The active-site face of this dipteran thioredoxin poses a mixed chemical problem. A tryptophan, a proline and methionines offer nonpolar surface, while the loops beside them present serine hydroxyls and backbone groups that an antibody must either pair with or leave to water.

The target sequence was: MVYTVTSKSDFDQQLENAGDKLVVVDFFATWCGPCKMIAPRLQELSNEYADKIVVIKVDVDECEDVAMEYNISSMPTFLFIKKKQELEKFAGANAEKLLATIQKHA

The starting antibody Fv was: VH: EVQLVQSGAEVKKPGSSVKVSCKASGGTFRNDLISWVRQAPGQGLEWMGGIFVIFGTANYAQKFQGRVTITADESTSTAYMELSSLRSEDTAVYYCARSDNDDFMLLDSWGQGTLVTVSS VL: NFMLTQPHSVSESPGKTVTISCTRSSGSIRRSNVYWYQQRPGSAPTTVIYRDDKRPSGVPDRFSGSIDSSSNSASLTISGLKTEDEADYYCQSFDFKGASMVFGGGTKLTVL

Predicted structure:
């Protein structure tokens, strides 16, 4: 459902395993207040759209190389990928925008 | 629009402590990061620390670790900064500033500042 | 643990363009967003640029921000200088390792 990657190779494997599903990537840090606030909503959306999306989380302190690769400079940042291609990226704990972006690309 | 109103100026003796308050209005205080930034006369801005109100735990600049305590009271929408073991070098204007949950790195609202003078 | 270095002062004539640099000492300038604040004497700072190059509502479009990876720096550019632009300017970024904000030393802009 929602999976936290442990490394860049793990991240790349999750992108591969997603197939044709929309991958929603949540870049977060454990000390980040807004990141924790939006986490329950992300879980709900992961369950609601389980047949269309894969949700993965990247701790920017644990996976700095992934965060650098995607130019993550704020948190939370949501990255939307399909077939390994970046579709959209935005920062901030905006639940309405998160839903709308999932609906747009799923 | 968020407004931050700070407590009034204080004159303190070396070795004492000061506690400055910062009352927020016009926003969802619980969702905010409240930072404390000081500015000595003629000097630049210096971040002291900040609190994600929802967690109730604070992060501090290394320079101030052990001397500063930042707290928040959700019931009064008020943050506090207490600086202990005051020295003359702590004479400064102390600002509170807030970030919302859209961008915790942006200090988008600032209090008016509180002058703390430490003199023997 | 990084520092942001700004020139101590800059000056330029009304109508001209000034650029204030902000150089990061270690790690990439692109690792965290850069913010710029204007502070007039006796006042709290106000935001003129956020997220590297964006202007808040009410900030004139003659203020712009940019990032240069090759020099590991951010820049605030003010074109069409006006006397009311005379102020101190601070860049700010965030250190994720320390969960802390980092300010540059500040630049006094004089409009002659």
């Amino acid at each position: 459902m929602v999976y936290t990657v442990t490394s860049k190779s793990d991240f790349d494997q999750q992108l591969e395993n997603a197939g044709d599903k929309l991958v929603v990537v949540d870049f977060f840090a454990t000390w980040c207040g807004p990141c924790k606030m939006i986490a329950p909503r992300l879980q709900e959306l992961s369950n609601e759209y389980a047949d269309k999306i894969v949700v993965i989380k990247v701790d920017v302190d644990e996976c700095e190389d992934v965060a650098m690769e995607y130019n993550i400079s704020s948190m939370p940042t949501f990255l939307f990928i399909k077939k390994k291609q970046e579709l959209e990226k935005f920062a901030g704990a905006n639940a309405e925008k998160l839903l709308a972006t999932i609906q747009k690309h799923a | 629009e968020v407004q931050l109103v700070q407590s009034g100026a204080e004159v303190k003796k070396p070795g004492s402590s000061v506690k400055v308050s910062c009352k927020a209005s016009g926003g969802t205080f619980r969702n905010d990061l409240i930072s404390w930034v000081r500015q000595a006369p003629g000097q630049g801005l210096e971040w002291m620390g900040g609190i994600f109100v929802i967690f109730g735990t604070a992060n501090y600049a290394q320079k101030f670790q052990g001397r500063v305590t930042i707290t928040a009271d959700e019931s009064t929408s008020t943050a506090y900064m207490e600086l202990s073991s005051l020295r003359s070098e702590d004479t400064a204007v102390y600002y509170c500033a807030r970030s919302d949950n859209d961008d915790f790195m942006l200090l988008d609202s600032w209090g008016q500042g509180t002058l703390v003078t430490v003199s023997s | 643990n990084f520092m942001l270095t700004q020139p101590h002062s800059v000056s330029e004539s009304p109508g001209k363009t000034v650029t204030i640099s902000c150089t990061r000492s270690s790690g990439s300038i692109r690792r965290s967003n850069v913010y710029w604040y204007q502070q007039r004497p006796g006042s709290a700072p106000t935001t003129v640029i956020y997220r590297d190059d964006k202007r808040p509502s009410g900030v004139p479009d003659r203020f712009s921000g940019s990032i240069d990876s090759s020099s590991n720096s951010a820049s605030l550019t003010i074109s069409g200088l006006k006397t009311e632009d005379e102020a101190d300017y601070y860049c700010q970024s965030f250190d994720f390792k320390g969960a802390s904000m980092v300010f540059g030393g500040g630049t006094k802009l004089t409009v002659l």

All structures and binding effects described here were computed, and none was measured. Residues are numbered sequentially along each chain.

At the outset, heavy-chain Phe52 and Phe104 and light-chain Phe94, Phe96 and Ala99 surrounded target Trp31. Light-chain Asn33 hydrogen-bonded to target Ser73, and light-chain Arg31 and Lys97 formed salt bridges with target Glu64. Each candidate was built from, and compared with, the best design so far, called the working design.

## Heavy-chain Phe55Tyr

The heavy-chain swap Phe55Tyr made predicted binding far weaker. This CDR-H2 phenylalanine had rested against Gly33 and Lys36 in a target helix, and the candidate could not be placed reliably. Tyrosine adds only a hydroxyl, so the site may have lacked room or a partner for that group.

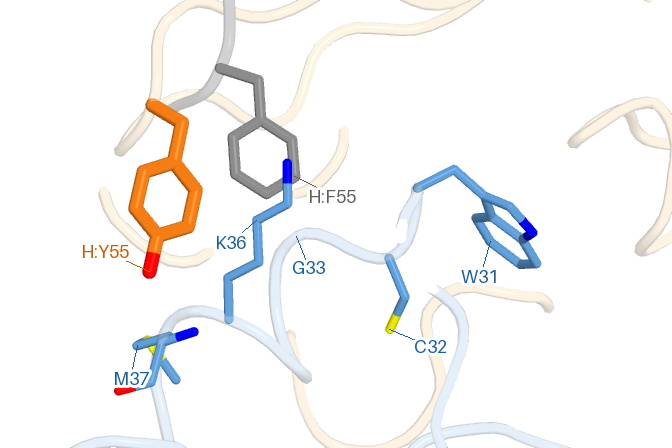
Heavy-chain Phe55Tyr is shown with the old side chain in gray, the new one in orange, and target Trp31, Gly33, Lys36 and Met37 in blue. The close-ups each come from a single predicted structure, whose polar contacts are dashed; a bond that most other predictions lack is treated as absent in the text.

## Heavy-chain Ile54Val

With heavy-chain Ile54Val, predicted binding was essentially unchanged, and isoleucine was retained. It had packed against target Met37 from CDR-H2, whereas valine, shorter by one carbon, only grazed that residue. The lost packing apparently contributed little in this setting.

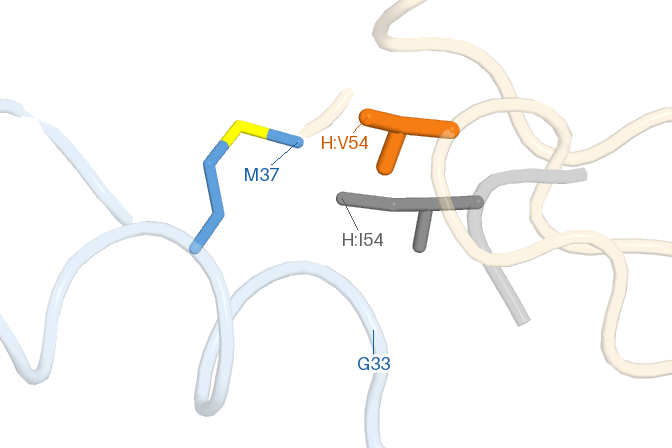
Heavy-chain Ile54Val is shown beside target Gly33 and Met37.

## Heavy-chain Asn101Pro + light-chain Phe96Leu

The candidate carrying heavy-chain Asn101Pro + light-chain Phe96Leu was far less likely to bind, by the model. The CDR-H3 asparagine had lain against target Pro34 and Met37, and the CDR-L3 phenylalanine against target Trp31 and Met75. No dependable complex emerged afterward. Proline restricts the backbone and leucine offers less flat surface than a ring, so either swap, or both, could have been responsible.

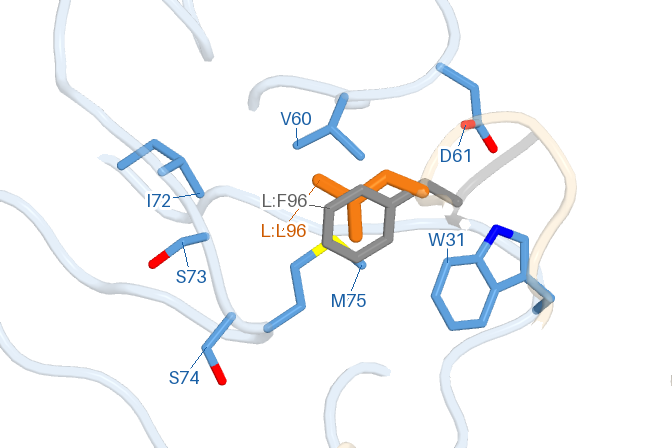
Light-chain Phe96Leu is shown with target Trp31, Ser73 and Met75.

## Heavy-chain Asp103Gln

Predicted binding became much weaker after heavy-chain Asp103Gln in CDR-H3. The aspartate had only brushed target Ser74, yet the candidate had no well-defined bound position. The contacts did not explain the loss, although the carboxylate may have helped to shape its own loop.

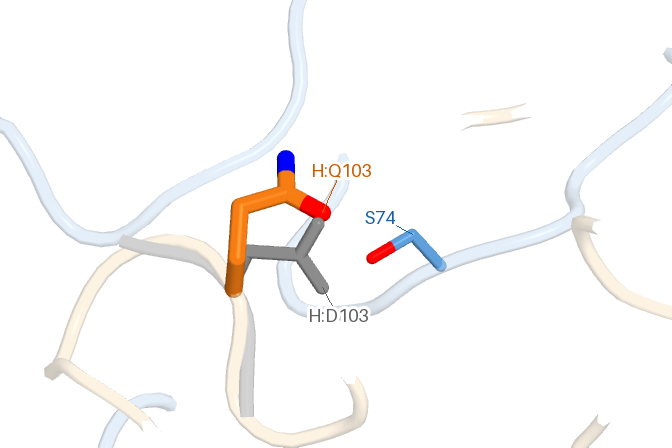
Heavy-chain Asp103Gln is overlaid on the working design's pose, near target Ser74.

## Light-chain Phe94Asp

Light-chain Phe94Asp left the antibody far less likely to bind, by the model. The CDR-L3 ring had formed part of the enclosure around target Trp31, and without it the modelled arrangement was uncertain. A short, strongly hydrated carboxylate was probably a poor substitute against the tryptophan's indole.

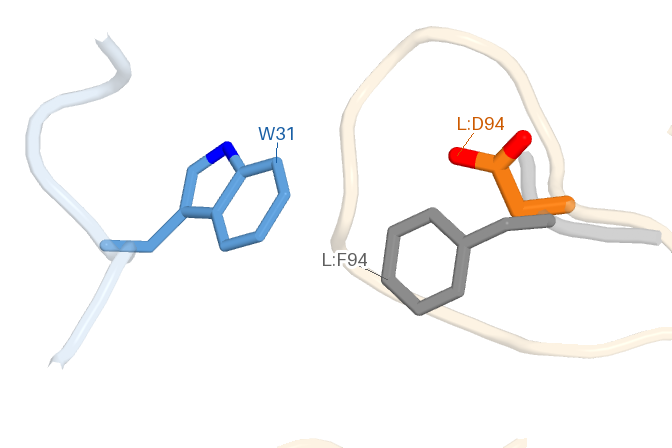
Light-chain Phe94Asp is overlaid on the working design's pose, beside target Trp31.

## Heavy-chain Phe104Asn

Heavy-chain Phe104Asn gave far weaker predicted binding. From CDR-H3, the phenylalanine had reached target Trp31, Cys32 and Met75, whereas the asparagine candidate could not be positioned with confidence. A small polar amide presumably could not cover this patch of aromatic and sulfur-containing side chains.

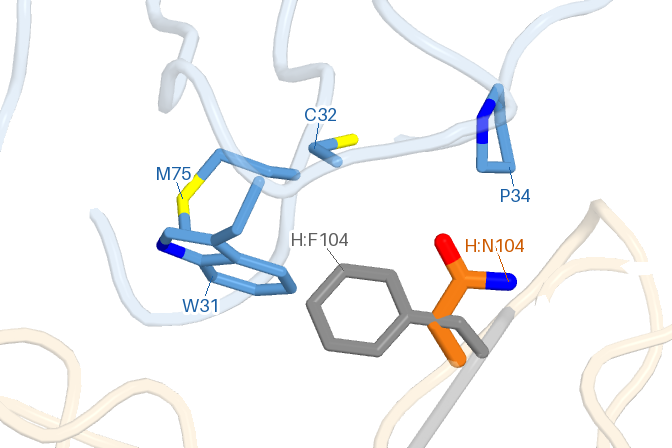
Heavy-chain Phe104Asn is shown among target Trp31, Cys32, Pro34 and Met75.

## Heavy-chain Phe104Leu + light-chain Lys97Tyr

For heavy-chain Phe104Leu + light-chain Lys97Tyr, predicted binding was much weaker, so the starting sequence remained the working design. Leucine removed the ring that had met target Trp31, Cys32 and Met75, while tyrosine removed the CDR-L3 charge that had paired with target Glu64. There was no trustworthy structure, and the two effects could not be separated.

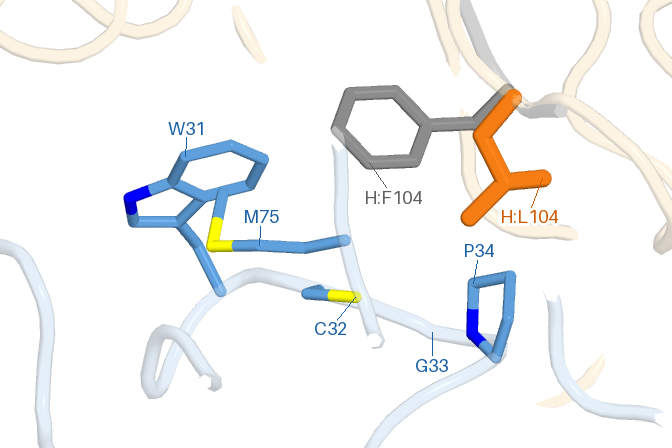
Heavy-chain Phe104Leu is overlaid on the working design's pose, with target Trp31, Cys32, Pro34 and Met75.

## Heavy-chain Met105Gln + light-chain Asn33Asp

Heavy-chain Met105Gln + light-chain Asn33Asp made predicted binding stronger, and both swaps entered the working design. The CDR-H3 methionine had simply leaned on target Ser74, whereas glutamine hydrogen-bonded to the backbone of target Ser73. In CDR-L1, aspartate preserved the asparagine's packing and hydrogen bonds with that same Ser73.

Elsewhere, heavy-chain Ile54 gained contact with target Gly33 and Lys36, and heavy-chain Phe55 with target Trp31. Supplying a partner for a polar backbone group was a plausible benefit, but neither swap was tested alone.

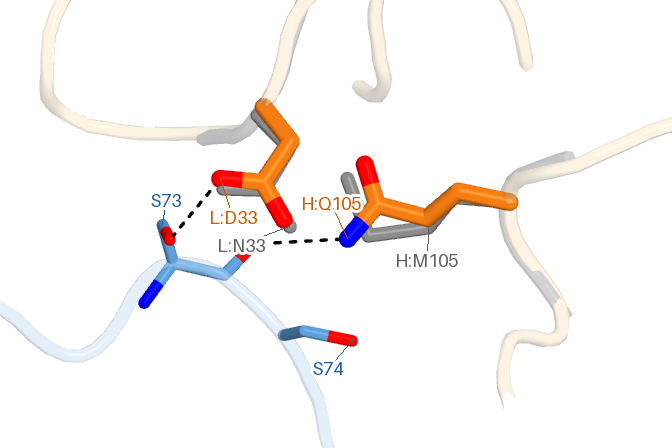
Heavy-chain Met105Gln + light-chain Asn33Asp is shown with target Ser73 and Ser74.

## Heavy-chain Phe104Met + light-chain Ser32Tyr

Combining heavy-chain Phe104Met + light-chain Ser32Tyr produced a candidate less likely to bind, by the model. Methionine kept the ring's contacts with target Trp31, Cys32 and Pro34 but lost Met75. The CDR-L1 tyrosine, like the serine before it, only skimmed target Ser73.

The light chain gained hydrogen bonds to target Val60 and Trp31, while heavy-chain Phe52 and Ile54 lost some packing. A flexible side chain may have filled the nonpolar patch less well than a ring, though the tyrosine could also have contributed.

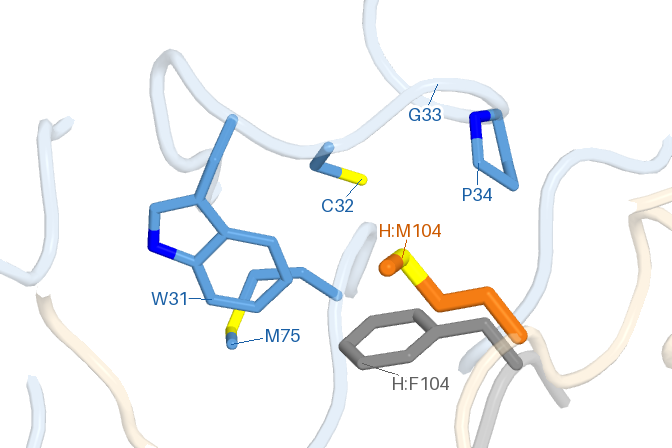
Heavy-chain Phe104Met is shown among target Trp31, Cys32, Pro34 and Met75.

## Heavy-chain Asn101Pro

On its own, heavy-chain Asn101Pro made predicted binding far weaker. In the working design, the asparagine lay against target Pro34, Met37 and Ala93 and shared a backbone hydrogen bond with Ala93. Proline held no consistent contact. Heavy-chain Phe52 and Ile54 also lost some packing, although light-chain Phe96 gained a backbone hydrogen bond to target Trp31. Losing the amide side chain or constraining the loop may have altered how the heavy chain sat.

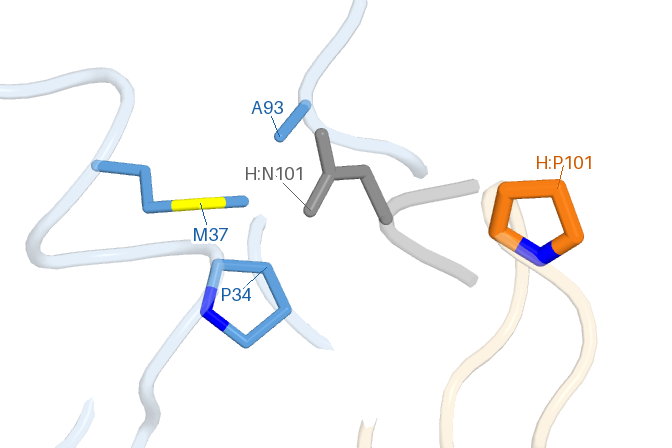
Heavy-chain Asn101Pro is shown with target Pro34, Met37 and Ala93.

## Heavy-chain Asp102Leu

The heavy-chain Asp102Leu candidate was more likely to bind, by the model, and became the working design. The CDR-H3 aspartate had hovered at the edge of the target segment from Ala91 to Asn94, whereas leucine settled against Asn94. That segment has no positive side chain to complement a carboxylate, so a nonpolar group was probably easier to bury there.

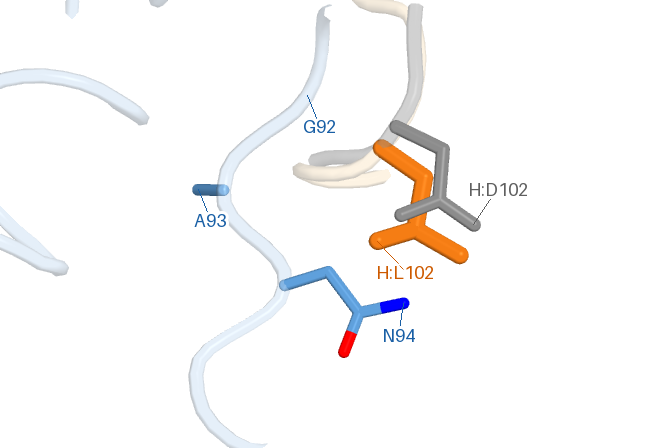
Heavy-chain Asp102Leu is shown beside target Gly92, Ala93 and Asn94.

## Heavy-chain Phe104Lys

Introducing heavy-chain Phe104Lys led to far weaker predicted binding. The ring's contacts with target Trp31, Cys32, Pro34 and Met75 gave way to a complex too uncertain to interpret. Burying a charge there was probably costly, and, as with the other replacements at this position, the broad aromatic face was gone.

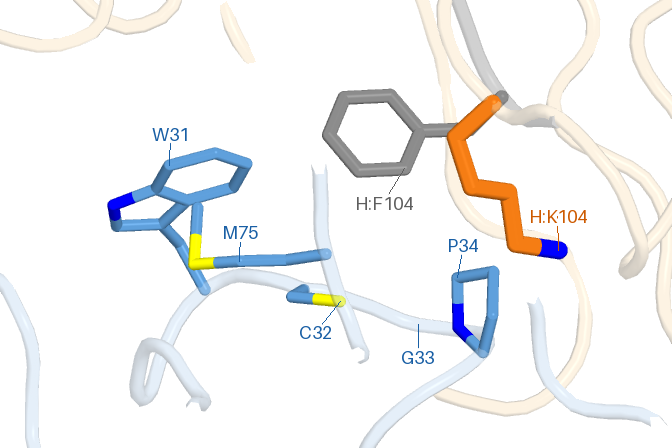
Heavy-chain Phe104Lys is overlaid on the working design's pose, with target Trp31, Cys32, Pro34 and Met75.

## Light-chain Arg31Lys

Light-chain Arg31Lys left predicted binding about the same and was not adopted. This CDR-L1 arginine no longer showed its initial salt bridge and made only glancing contact with target Met68, Ile72 and Ser73. Lysine did likewise, consistent with a peripheral position that accepted either positive side chain.

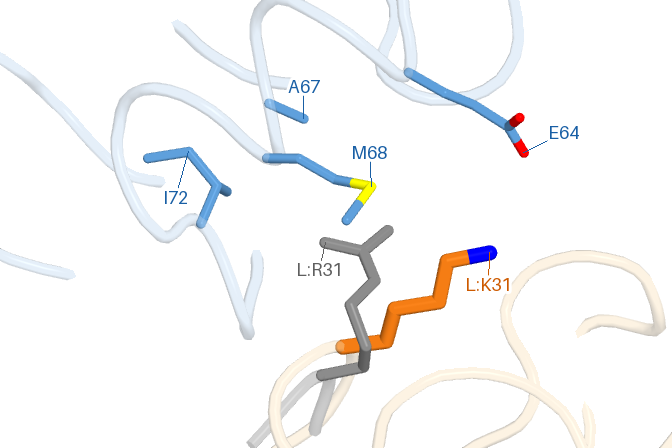
Light-chain Arg31Lys is shown near target Glu64, Ala67, Met68 and Ile72.

## Heavy-chain Leu102Asn

After heavy-chain Leu102Asn, predicted binding was weaker, and leucine stayed. Packing against target Asn94 reverted to loose contact along Ala91 to Asn94, much as with aspartate. Because asparagine is neutral, this suggested that leucine's advantage involved its nonpolar surface as well as any benefit from removing a charge.

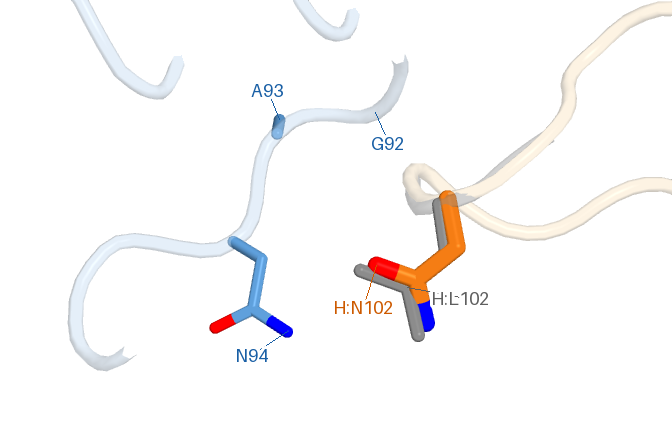
Heavy-chain Leu102Asn is shown beside target Gly92, Ala93 and Asn94.

## Light-chain Ala99Pro

Light-chain Ala99Pro yielded stronger predicted binding and was carried into the working design. Both residues sat against target Trp31, so the contacts alone did not account for the gain. Proline may have steadied CDR-L3 in a suitable shape or presented more surface to the indole.

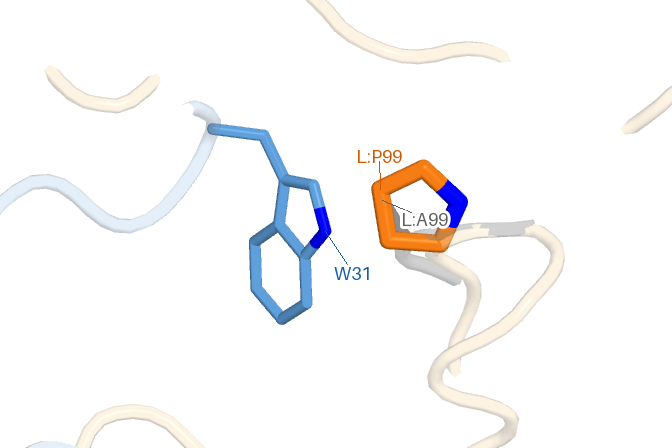
Light-chain Ala99Pro is shown beside target Trp31.

## Heavy-chain Ile54Leu + Asn101Pro

With heavy-chain Ile54Leu + Asn101Pro, the antibody was less likely to bind, by the model. Isoleucine had fitted against target Gly33, Lys36 and Met37, but leucine scarcely reached Met37. Heavy-chain Phe52 and Phe55 also lost contact with target Trp31, and the latter with target Cys32.

Here proline kept the packing against target Pro34 and Met37 and the backbone-to-backbone bond with target Ala93, losing the asparagine's additional hydrogen bond to that residue. Proline therefore did not always detach this position, and the decline could not be assigned to either swap alone.

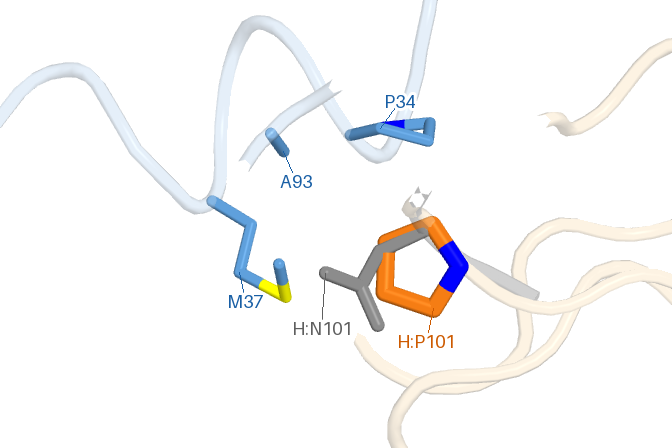
Heavy-chain Asn101Pro is shown near target Pro34, Met37 and Ala93.

## Heavy-chain Gln105Asp

Heavy-chain Gln105Asp resulted in much weaker predicted binding. Glutamine had hydrogen-bonded to target Ser74 and the backbone of target Ser73, whereas the aspartate candidate found no reliable placement. Aspartate is shorter and its side chain cannot donate a hydrogen bond. It may also have been repelled by light-chain Asp33, which engaged the same target loop.

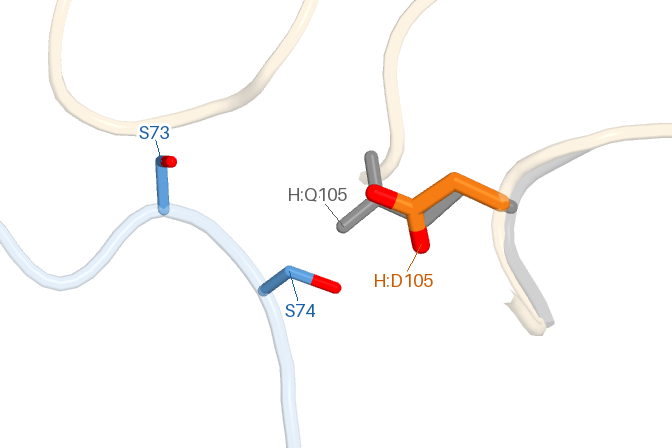
Heavy-chain Gln105Asp is overlaid on the working design's pose, with target Ser73 and Ser74.

## The final design and the preferences of the site

The best design combined heavy-chain Asp102Leu + Met105Gln with light-chain Asn33Asp + Ala99Pro. Its predicted binding was far stronger than that of the starting antibody, and its interface was modelled with confidence.

Its sequence was: VH: EVQLVQSGAEVKKPGSSVKVSCKASGGTFRNDLISWVRQAPGQGLEWMGGIFVIFGTANYAQKFQGRVTITADESTSTAYMELSSLRSEDTAVYYCARSDNLDFQLLDSWGQGTLVTVSS VL: NFMLTQPHSVSESPGKTVTISCTRSSGSIRRSDVYWYQQRPGSAPTTVIYRDDKRPSGVPDRFSGSIDSSSNSASLTISGLKTEDEADYYCQSFDFKGPSMVFGGGTKLTVL

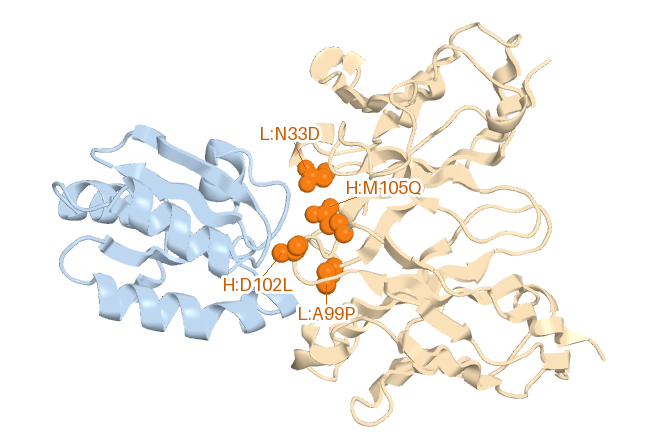
The whole final complex is shown with the target in pale blue, the antibody in pale orange, and side chains that differ from the start as orange spheres.

The predictions favored an aromatic enclosure around target Trp31 and its neighbors, built from heavy-chain Phe52, Phe55 and Phe104 and light-chain Phe94 and Phe96, with light-chain Pro99 alongside. Beyond it, they favored heavy-chain Leu102 against target Asn94 and neutral amides able to pair with target backbone: heavy-chain Asn101 at Ala93 and heavy-chain Gln105 at Ser73. Light-chain Asp33 at target Ser73 and light-chain Lys97 at target Glu64 added polar contacts, though neither position was varied alone.

Conservative swaps were tolerated at heavy-chain Ile54, to valine, and at light-chain Arg31, to lysine. The predictions argued against polar or charged groups in the aromatic enclosure and, in the heavy chain, against giving up the ring at 104, placing proline at 101, using a small polar residue at 102, replacing Asp103 with glutamine, or putting aspartate at 105.